Interviewer: How can a small helical protein grip a surface that mixes greasy side chains, acidic groups and exposed backbone? That is the problem at this site on the ribosome maturation factor RimM.

The target sequence: MTADRPVTLAAIAGAHGVRGEVRLKLFGEGAETLRAFSVFDAGDRKLTLKSVRPANQGAVAAFVEIADRSAAEALRGTLLTVPRSALPPLGPGEYYHHDLIGLPCVSTEGAPVGHVAAVDNFGAGDILEIEKPDGKRFMVPMTVTAVPTWDAETVTVNAAFIE

The starting minibinder, 92 residues long: EYTDEDLEEIIRELEEILREIRRYARKYYHRYRDDEDFLRRYRAAENFYRMIRKFIKAYRENPEHRDEIFRFLKGFLKELKKFLKFLEEKER

This is the structural model for those sequences.
Amino acid sequence: MTADRPVTLAAIAGAHGVRGEVRLKLFGEGAETLRAFSVFDAGDRKLTLKSVRPANQGAVAAFVEIADRSAAEALRGTLLTVPRSALPPLGPGEYYHHDLIGLPCVSTEGAPVGHVAAVDNFGAGDILEIEKPDGKRFMVPMTVTAVPTWDAETVTVNAAFIE
Amino acid sequence: EYTDEDLEEIIRELEEILREIRRYARKYYHRYRDDEDFLRRYRAAENFYRMIRKFIKAYRENPEHRDEIFRFLKGFLKELKKFLKFLEEKER
């Protein structure tokens, strides 16, 4: 009986152009993940996706309900969410970035390491930023060598990659 | 299929480009210290500079994952080349 909590997929960073498009900061794998959904929660309202395309620092999207630059700019800072139950089912070895963020990390030797603070991608694969209890962060690639196992509660990090 | 020679070439390129990025970034750090994209790229480059030995060890110890590790390194090298070009254009 998992609660159907909202999952944040993007934040509106501001208006793009004069026809109501918005710039998005993406919290996931890119613009394609947004195309899997037709309707997003945006605060107290719903927005219906018309189009989305990749951009330099995220994506540019058009929504049915947003027709001009003034309406688009008024949405700056709004989070676009969907219910968790609306996410596509995962295959073996797959994960959503938001499911990893916040998870505790343990070493392959069993020692606590910290938690996943962020997931980044620099073009070839995901990198986990792990924050230690002292607040310092280090990065590990999301590969079976560096992160041999993970589940809904814990990420296991190869001790050789821990700083 | 990737060879040990292919890996050593990528590692040499990574070390060279990271050295150049550090040189330029120190010159321009104060100018761009509030630019989140610059800081993200700078932080990533510094982290990879510290971790390159771990990637070499992981490659040598895990031949069944060689292609995955190499693909990751090639992708990161490509992004660092874009960042270096960005820095070089600022000098002009």
């Amino acid at each position: 009986m998992t609660a159907d909590r909202p999952v944040t997929l993007a934040a509106i960073a501001g208006a793009h152009g004069v026809r109501g498009e918005v710039r998005l900061k993406l919290f996931g794998e890119g613009a394609e993940t947004l195309r899997a959904f037709s309707v997003f929660d945006a605060g107290d309202r719903k927005l219906t996706l018309k189009s989305v395309r990749p951009a330099n620092q995220g994506a540019v999207a058009a929504f049915v309900e947003i027709a001009d630059r003034s309406a688009a700019e008024a949405l700056r800072g709004t989070l676009l969410t969907v219910p968790r139950s609306a996410l596509p089912p995962l295959g073996p070895g797959e994960y959503y970035h938001h499911d990893l963020i916040g998870l505790p990390c343990v070493s392959t030797e069993g020692a606590p390491v910290g938690h996943v603070a962020a997931v980044d991608n620099f073009g070839a694969g995901d990198i986990l930023e792990i924050e230690k209890p002292d607040g310092k962060r280090f990065m590990v690639p999301m590969t079976v060598t560096a992160v041999p196992t993970w589940d809904a509660e814990t990420v296991t990090v190869n001790a050789a990659f821990i700083e | 299929e990737y060879t040990d020679e292919d890996l050593e070439e990528i590692i040499r390129e990574l070390e060279e480009i990271l050295r150049e990025i550090r040189r330029y970034a120190r010159k321009y750090y104060h100018r761009y210290r509030d630019d989140e994209d610059f800081l993200r790229r700078y932080r990533a480059a510094e982290n990879f500079y510290r971790m390159i030995r771990k990637f070499i060890k992981a490659y040598r110890e895990n031949p069944e994952h060689r292609d995955e590790i190499f693909r990751f390194l090639k992708g990161f090298l490509k992004e660092l080349k874009k960042f270096l070009k960005f820095l070089e254009e600022k000098e002009r």

Designer: Every structure and binding change here comes from computation, not experiment. Each design is compared with the reference, the best so far. That is initially the starting binder, which has no reliably predicted position on RimM.

Interviewer: I'm tempted to drop M51I, in the binder's third helix. Would I miss a better binder?

Designer: No, predicted binding is about the same. A branched side chain replaces flexible methionine, and the binder still finds no definite placement.

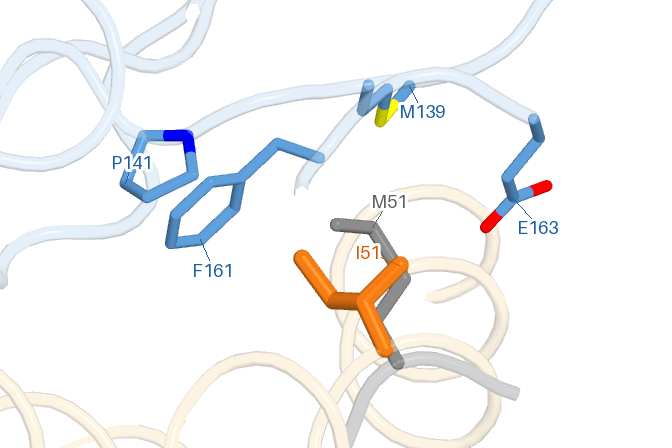
M51I near target Met139, Pro141, Phe161 and Glu163, with the old side chain gray, the new orange and target residues blue. These views use one predicted model apiece and draw its polar contacts as dashes; the description keeps to bonds found in a majority of the models.

Interviewer: Would ordering N47K, N62Y, H65E and E68H together give me a better binder?

Designer: No, an equivalent one is predicted. These mutations redistribute charge across helix 3, the following loop and helix 4, without settling the binder anywhere.

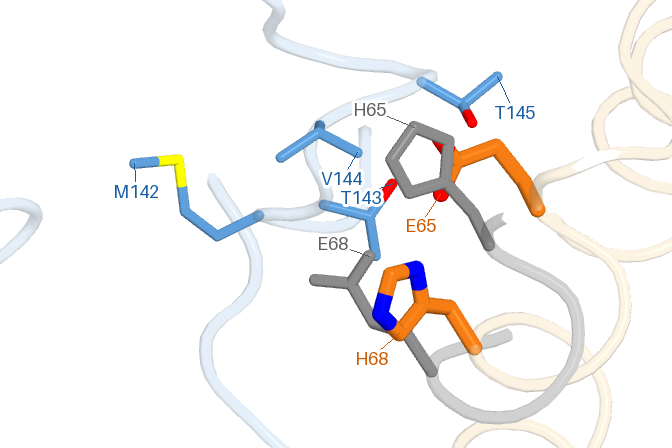
E68H and H65E beside target residues Met142 through Thr145.

Interviewer: Does binding rise after F72Y, in helix 4?

Designer: No, the prediction stays flat. The ring gains a hydroxyl, but there is no trustworthy complex in which to judge it.

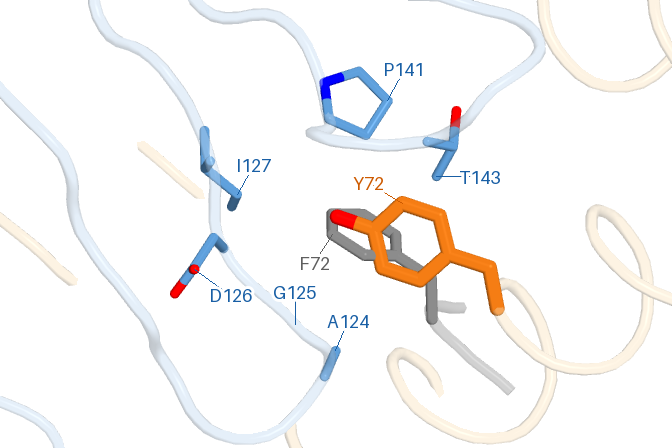
F72Y with target Gly125, Ile127 and Pro141.

Interviewer: What does E68D do to the strength of the complex?

Designer: Nothing notable, as modelled. The acid is one carbon shorter and the binder remains unplaced, so the starting sequence stays the reference.

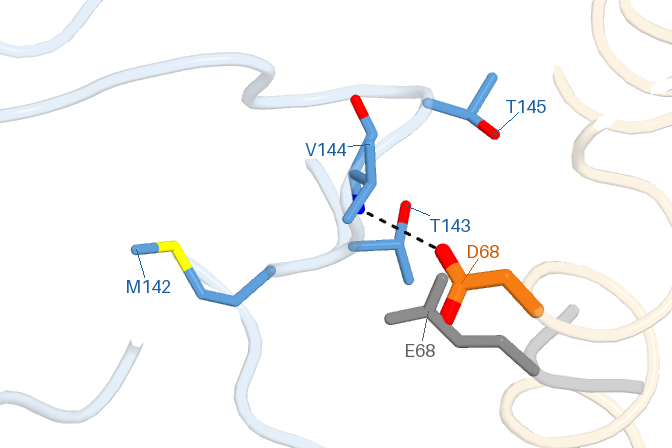
E68D near target Thr143, Val144 and Thr145.

Interviewer: Where does F55W belong: stronger, weaker or unchanged?

Designer: Stronger, by prediction, and it becomes the reference. The binder now has a defined position. Trp55, on helix 3, rests against target Ile127, Met139, Val140, Pro141 and Phe161, and hydrogen-bonds to the Met139 backbone. Tryptophan offers a broader ring and an NH donor that phenylalanine lacks, which plausibly suits a greasy patch bordered by exposed backbone.

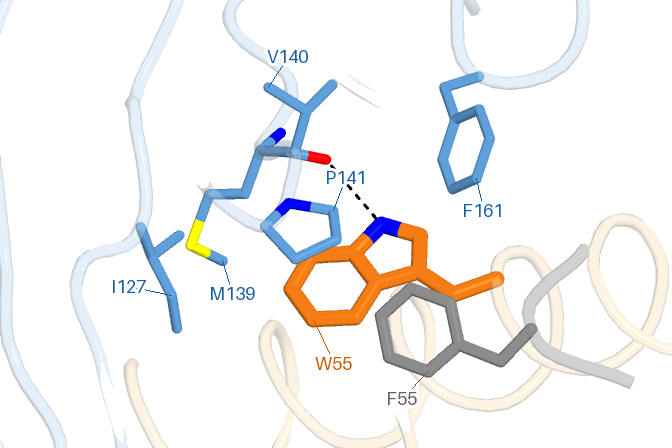
F55W among target Ile127, Met139, Val140, Pro141 and Phe161.

Interviewer: Would skipping F48M cost me a better binder?

Designer: No, computed binding is about equal. Phe48, on helix 3, touches target Phe122 and Ile127, while methionine keeps only Phe122. Another hydrophobic side chain seems tolerable here, but the reference retains phenylalanine.

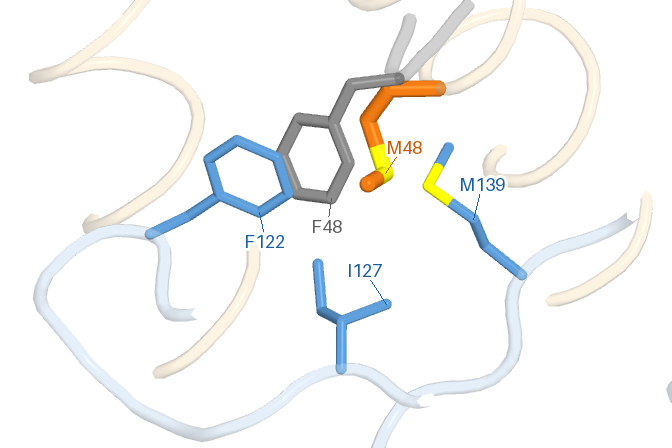
F48M with target Phe122, Ile127 and Met139.

Interviewer: Would E68S be a better binder to order?

Designer: No, it is predicted to be far worse. Binder Glu68 hydrogen-bonds to target Thr143 and Thr145, including the latter's backbone. With serine, the binder loses its defined position. Serine probably lacks the reach and the paired accepting oxygens to engage that loop.

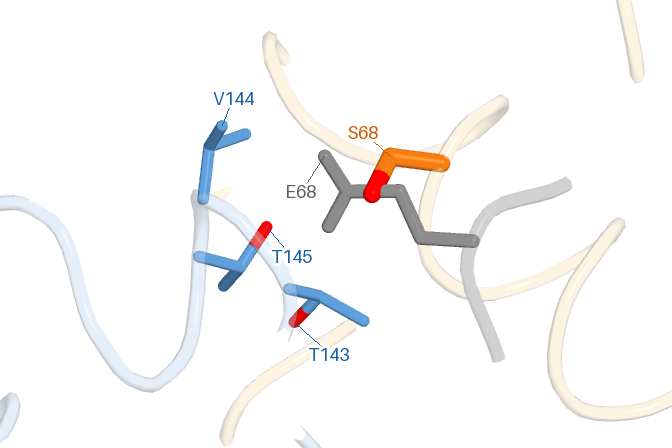
E68S beside target Thr143, Val144 and Thr145.

Interviewer: Does binding rise with K54M, A58L, Y59F and F76V combined?

Designer: No, predicted binding falls steeply and the placement becomes uncertain. In the reference, Lys54 lies against target Glu163, Ala58 against Ala160 and Phe161, and Phe76 only grazes Phe122. Tyr59 touches target Thr145 and Phe161 and hydrogen-bonds to Thr143. Losing its hydroxyl or crowding position 58 could hurt, but no single mutation can be blamed.

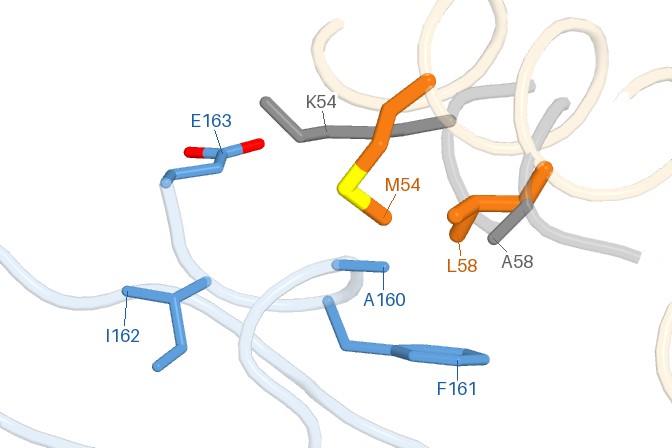
K54M and A58L near target residues Ala160 through Glu163.

Interviewer: What do R41K, W55Y, A58V and L80F do to the complex?

Designer: They strengthen it in the model, and all four enter the reference. Lys41 on helix 3 and Phe80 on helix 4 both reach target Phe122, where their predecessors had no consistent contact. Tyr55 covers less than tryptophan but keeps Pro141, Phe161 and the Met139 backbone bond. Val58 retains Phe161 and gives up Ala160.

Elsewhere, binder Arg40 meets Phe122, and Ala44 and Asn47 engage Met139, while Met51 leaves Phe138 and Met139, and Lys54 leaves Glu163. Enclosing the Phe122 ring may help, though the credit belongs to the set.

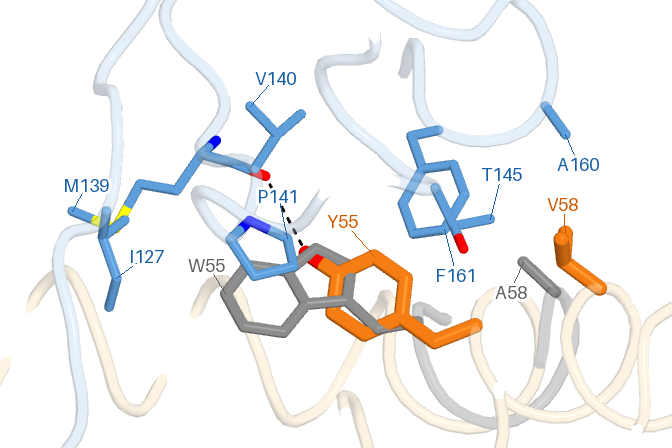
W55Y and A58V with target Met139, Pro141, Ala160 and Phe161.

Interviewer: How would you classify E36R, Y59F, E68D and F72Y together?

Designer: As a weaker predicted binder, so the reference stands. Arg36 loses glutamate's contact with target Lys25, perhaps through charge repulsion. Phe59 makes none of tyrosine's contacts. Asp68 touches Thr143 without glutamate's hydrogen bonds. Tyr72 bonds to the target's Asp126 backbone and meets Thr143, but leaves Ala124 and Ile127. Binder Lys41 and Phe48 also lose contacts. The individual costs can't be separated.

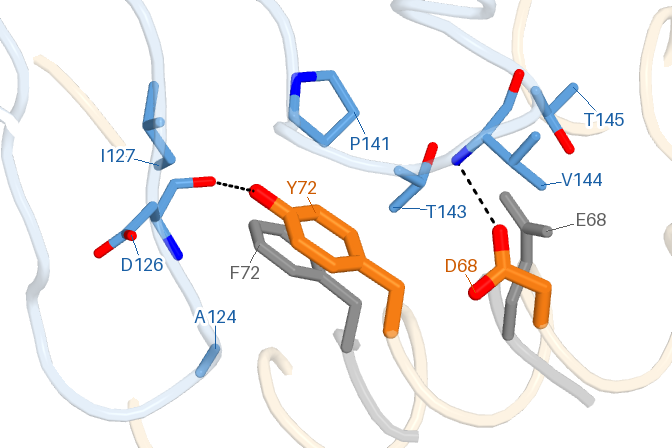
F72Y and E68D with target Ala124, Asp126, Ile127, Thr143 and Thr145.

Interviewer: Suppose I drop H65M, in the loop before helix 4. Am I missing anything?

Designer: No, drop it: predicted binding declines sharply, and the binder has no dependable placement. His65 only brushes target Thr145, so its contacts don't explain a loss this large.

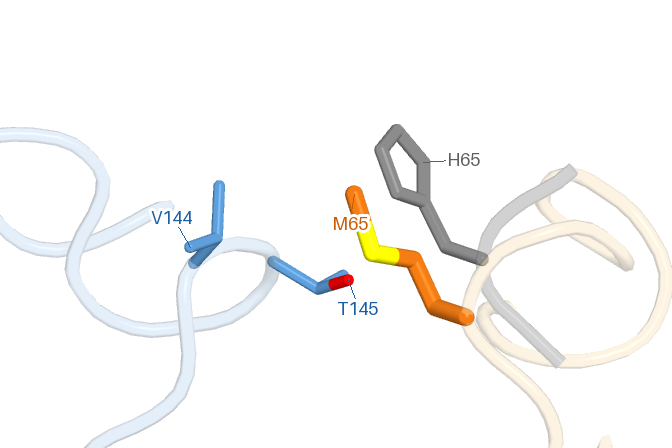
H65M near target Val144 and Thr145.

Interviewer: Would ordering E68D alone, on the current reference, give me a better binder?

Designer: Yes, a far better one by prediction, and it becomes the reference. Like glutamate, Asp68 hydrogen-bonds to target Thr143 and Thr145 and the Val144 and Thr145 backbone, and it now also nestles against Thr145. Binder Ile69 gains Pro141 and Thr145, and Phe48 trades Met139 for Pro141. Tyr55 loses Pro141 and its backbone bond.

The shorter acid may draw helix 4 closer. Context evidently matters, since this mutation did nothing for the unplaced starting binder and lacked these bonds in the earlier combination.

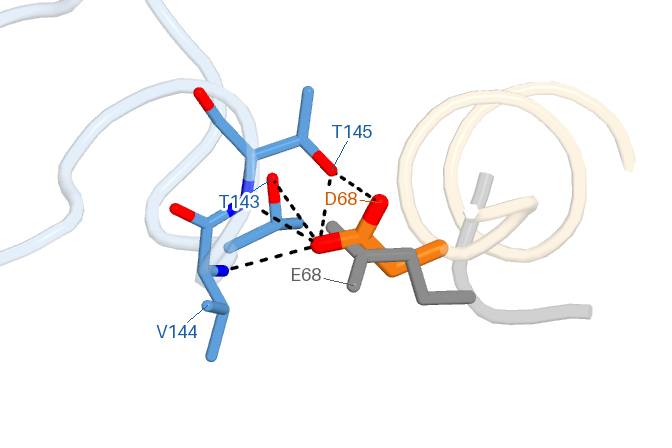
E68D with target Thr143, Val144 and Thr145.

Interviewer: And does binding now rise after F72Y alone?

Designer: No, it falls a long way in the prediction. Phe72 sits against target Ala124, Gly125, Ile127 and Pro141, while tyrosine keeps only Gly125 and Pro141. Binder Lys41 and Phe48 lose contacts too, despite gains by Lys54 and Phe76. The hydroxyl probably shifts the ring from a snug nonpolar seat, a cost the unplaced starting binder couldn't reveal.

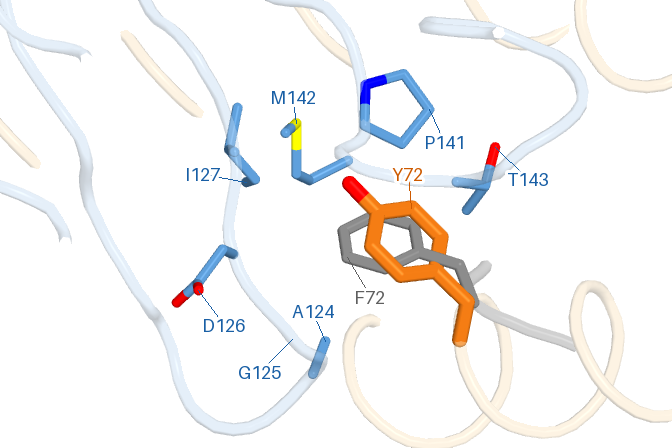
F72Y among target Ala124, Gly125, Ile127 and Pro141.

Interviewer: What do R50E, Y55R, F72W and E79D do to its strength?

Designer: They weaken it greatly, as computed, leaving no reliable arrangement. R50E puts an acid where arginine formed a salt bridge with target Glu163. Y55R puts charge where a ring met Phe161. F72W enlarges the ring beside Gly125, and E79D shortens a side chain touching Gly123. Any of these could contribute.

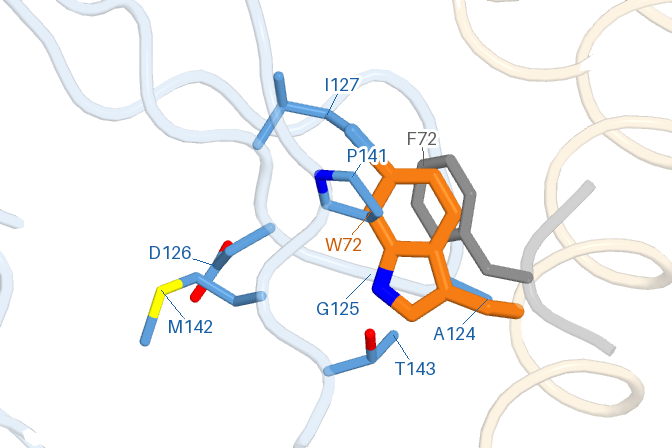
F72W with target Ala124, Gly125, Ile127 and Pro141.

Interviewer: Stronger, weaker or unchanged for R43F, F48Y, Y55K and R66K?

Designer: Much weaker, the model predicts, with no clear placement. Phe43 cannot replace arginine's salt bridge to target Glu129. Tyr48 adds a hydroxyl where phenylalanine met Ile127 and Pro141, and Lys55 removes the ring beside Phe161. Arg66 had only glancing contact with Val144 and Thr145. Again, the effects are entangled.

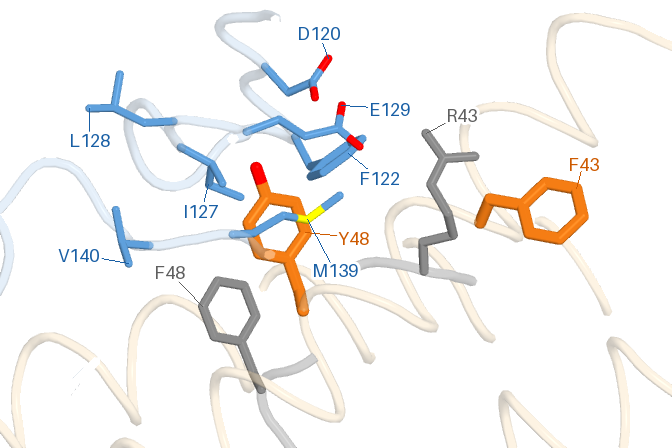
F48Y and R43F, laid onto the earlier design's pose, with target Phe122, Ile127, Glu129 and Met139.

Interviewer: Which design comes out best overall?

Designer: The one carrying R41K, F55Y, A58V, E68D and L80F relative to the start. Its predicted binding is far better, with a confidently modelled interface.

Its sequence: EYTDEDLEEIIRELEEILREIRRYARKYYHRYRDDEDFLRKYRAAENFYRMIRKYIKVYRENPEHRDDIFRFLKGFLKEFKKFLKFLEEKER

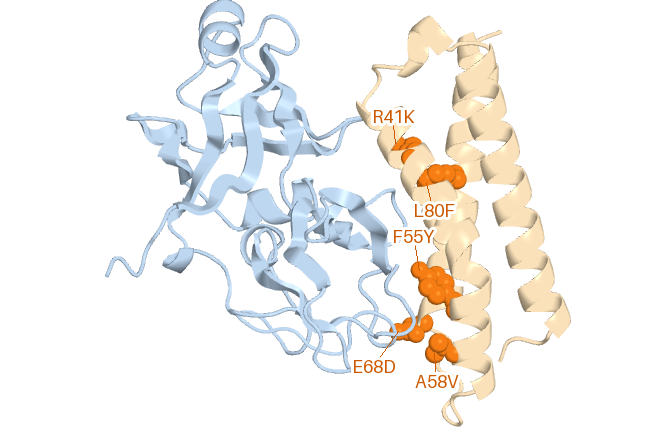
The final complex, target pale blue and binder pale orange, with side chains that differ from the start as orange spheres.

Interviewer: So what does this target want from a binder?

Designer: The predictions favor a hydrophobic center with polar anchors around it. Binder Phe72 and Phe48 cover target Ile127 and Pro141. An aromatic at 55, with Met51, Val58 and Ile69, covers Phe161, while Lys41, Ala44 and Phe80 surround Phe122. Position 68 favors an acid, best aspartate in this setting, for the target's Thr143 to Thr145 loop. Binder Asn47 bonds to the Met139 backbone, and Arg40, Arg43 and Arg50 pair with target Asp120, Glu129 and Glu163, though none was tested alone.

The predictions argue against serine at 68, tyrosine at 72 and methionine at 65. They also discourage positive charge at 55 and removing Tyr59's hydroxyl or the salt-bridging arginines, but that evidence comes only from combined mutations.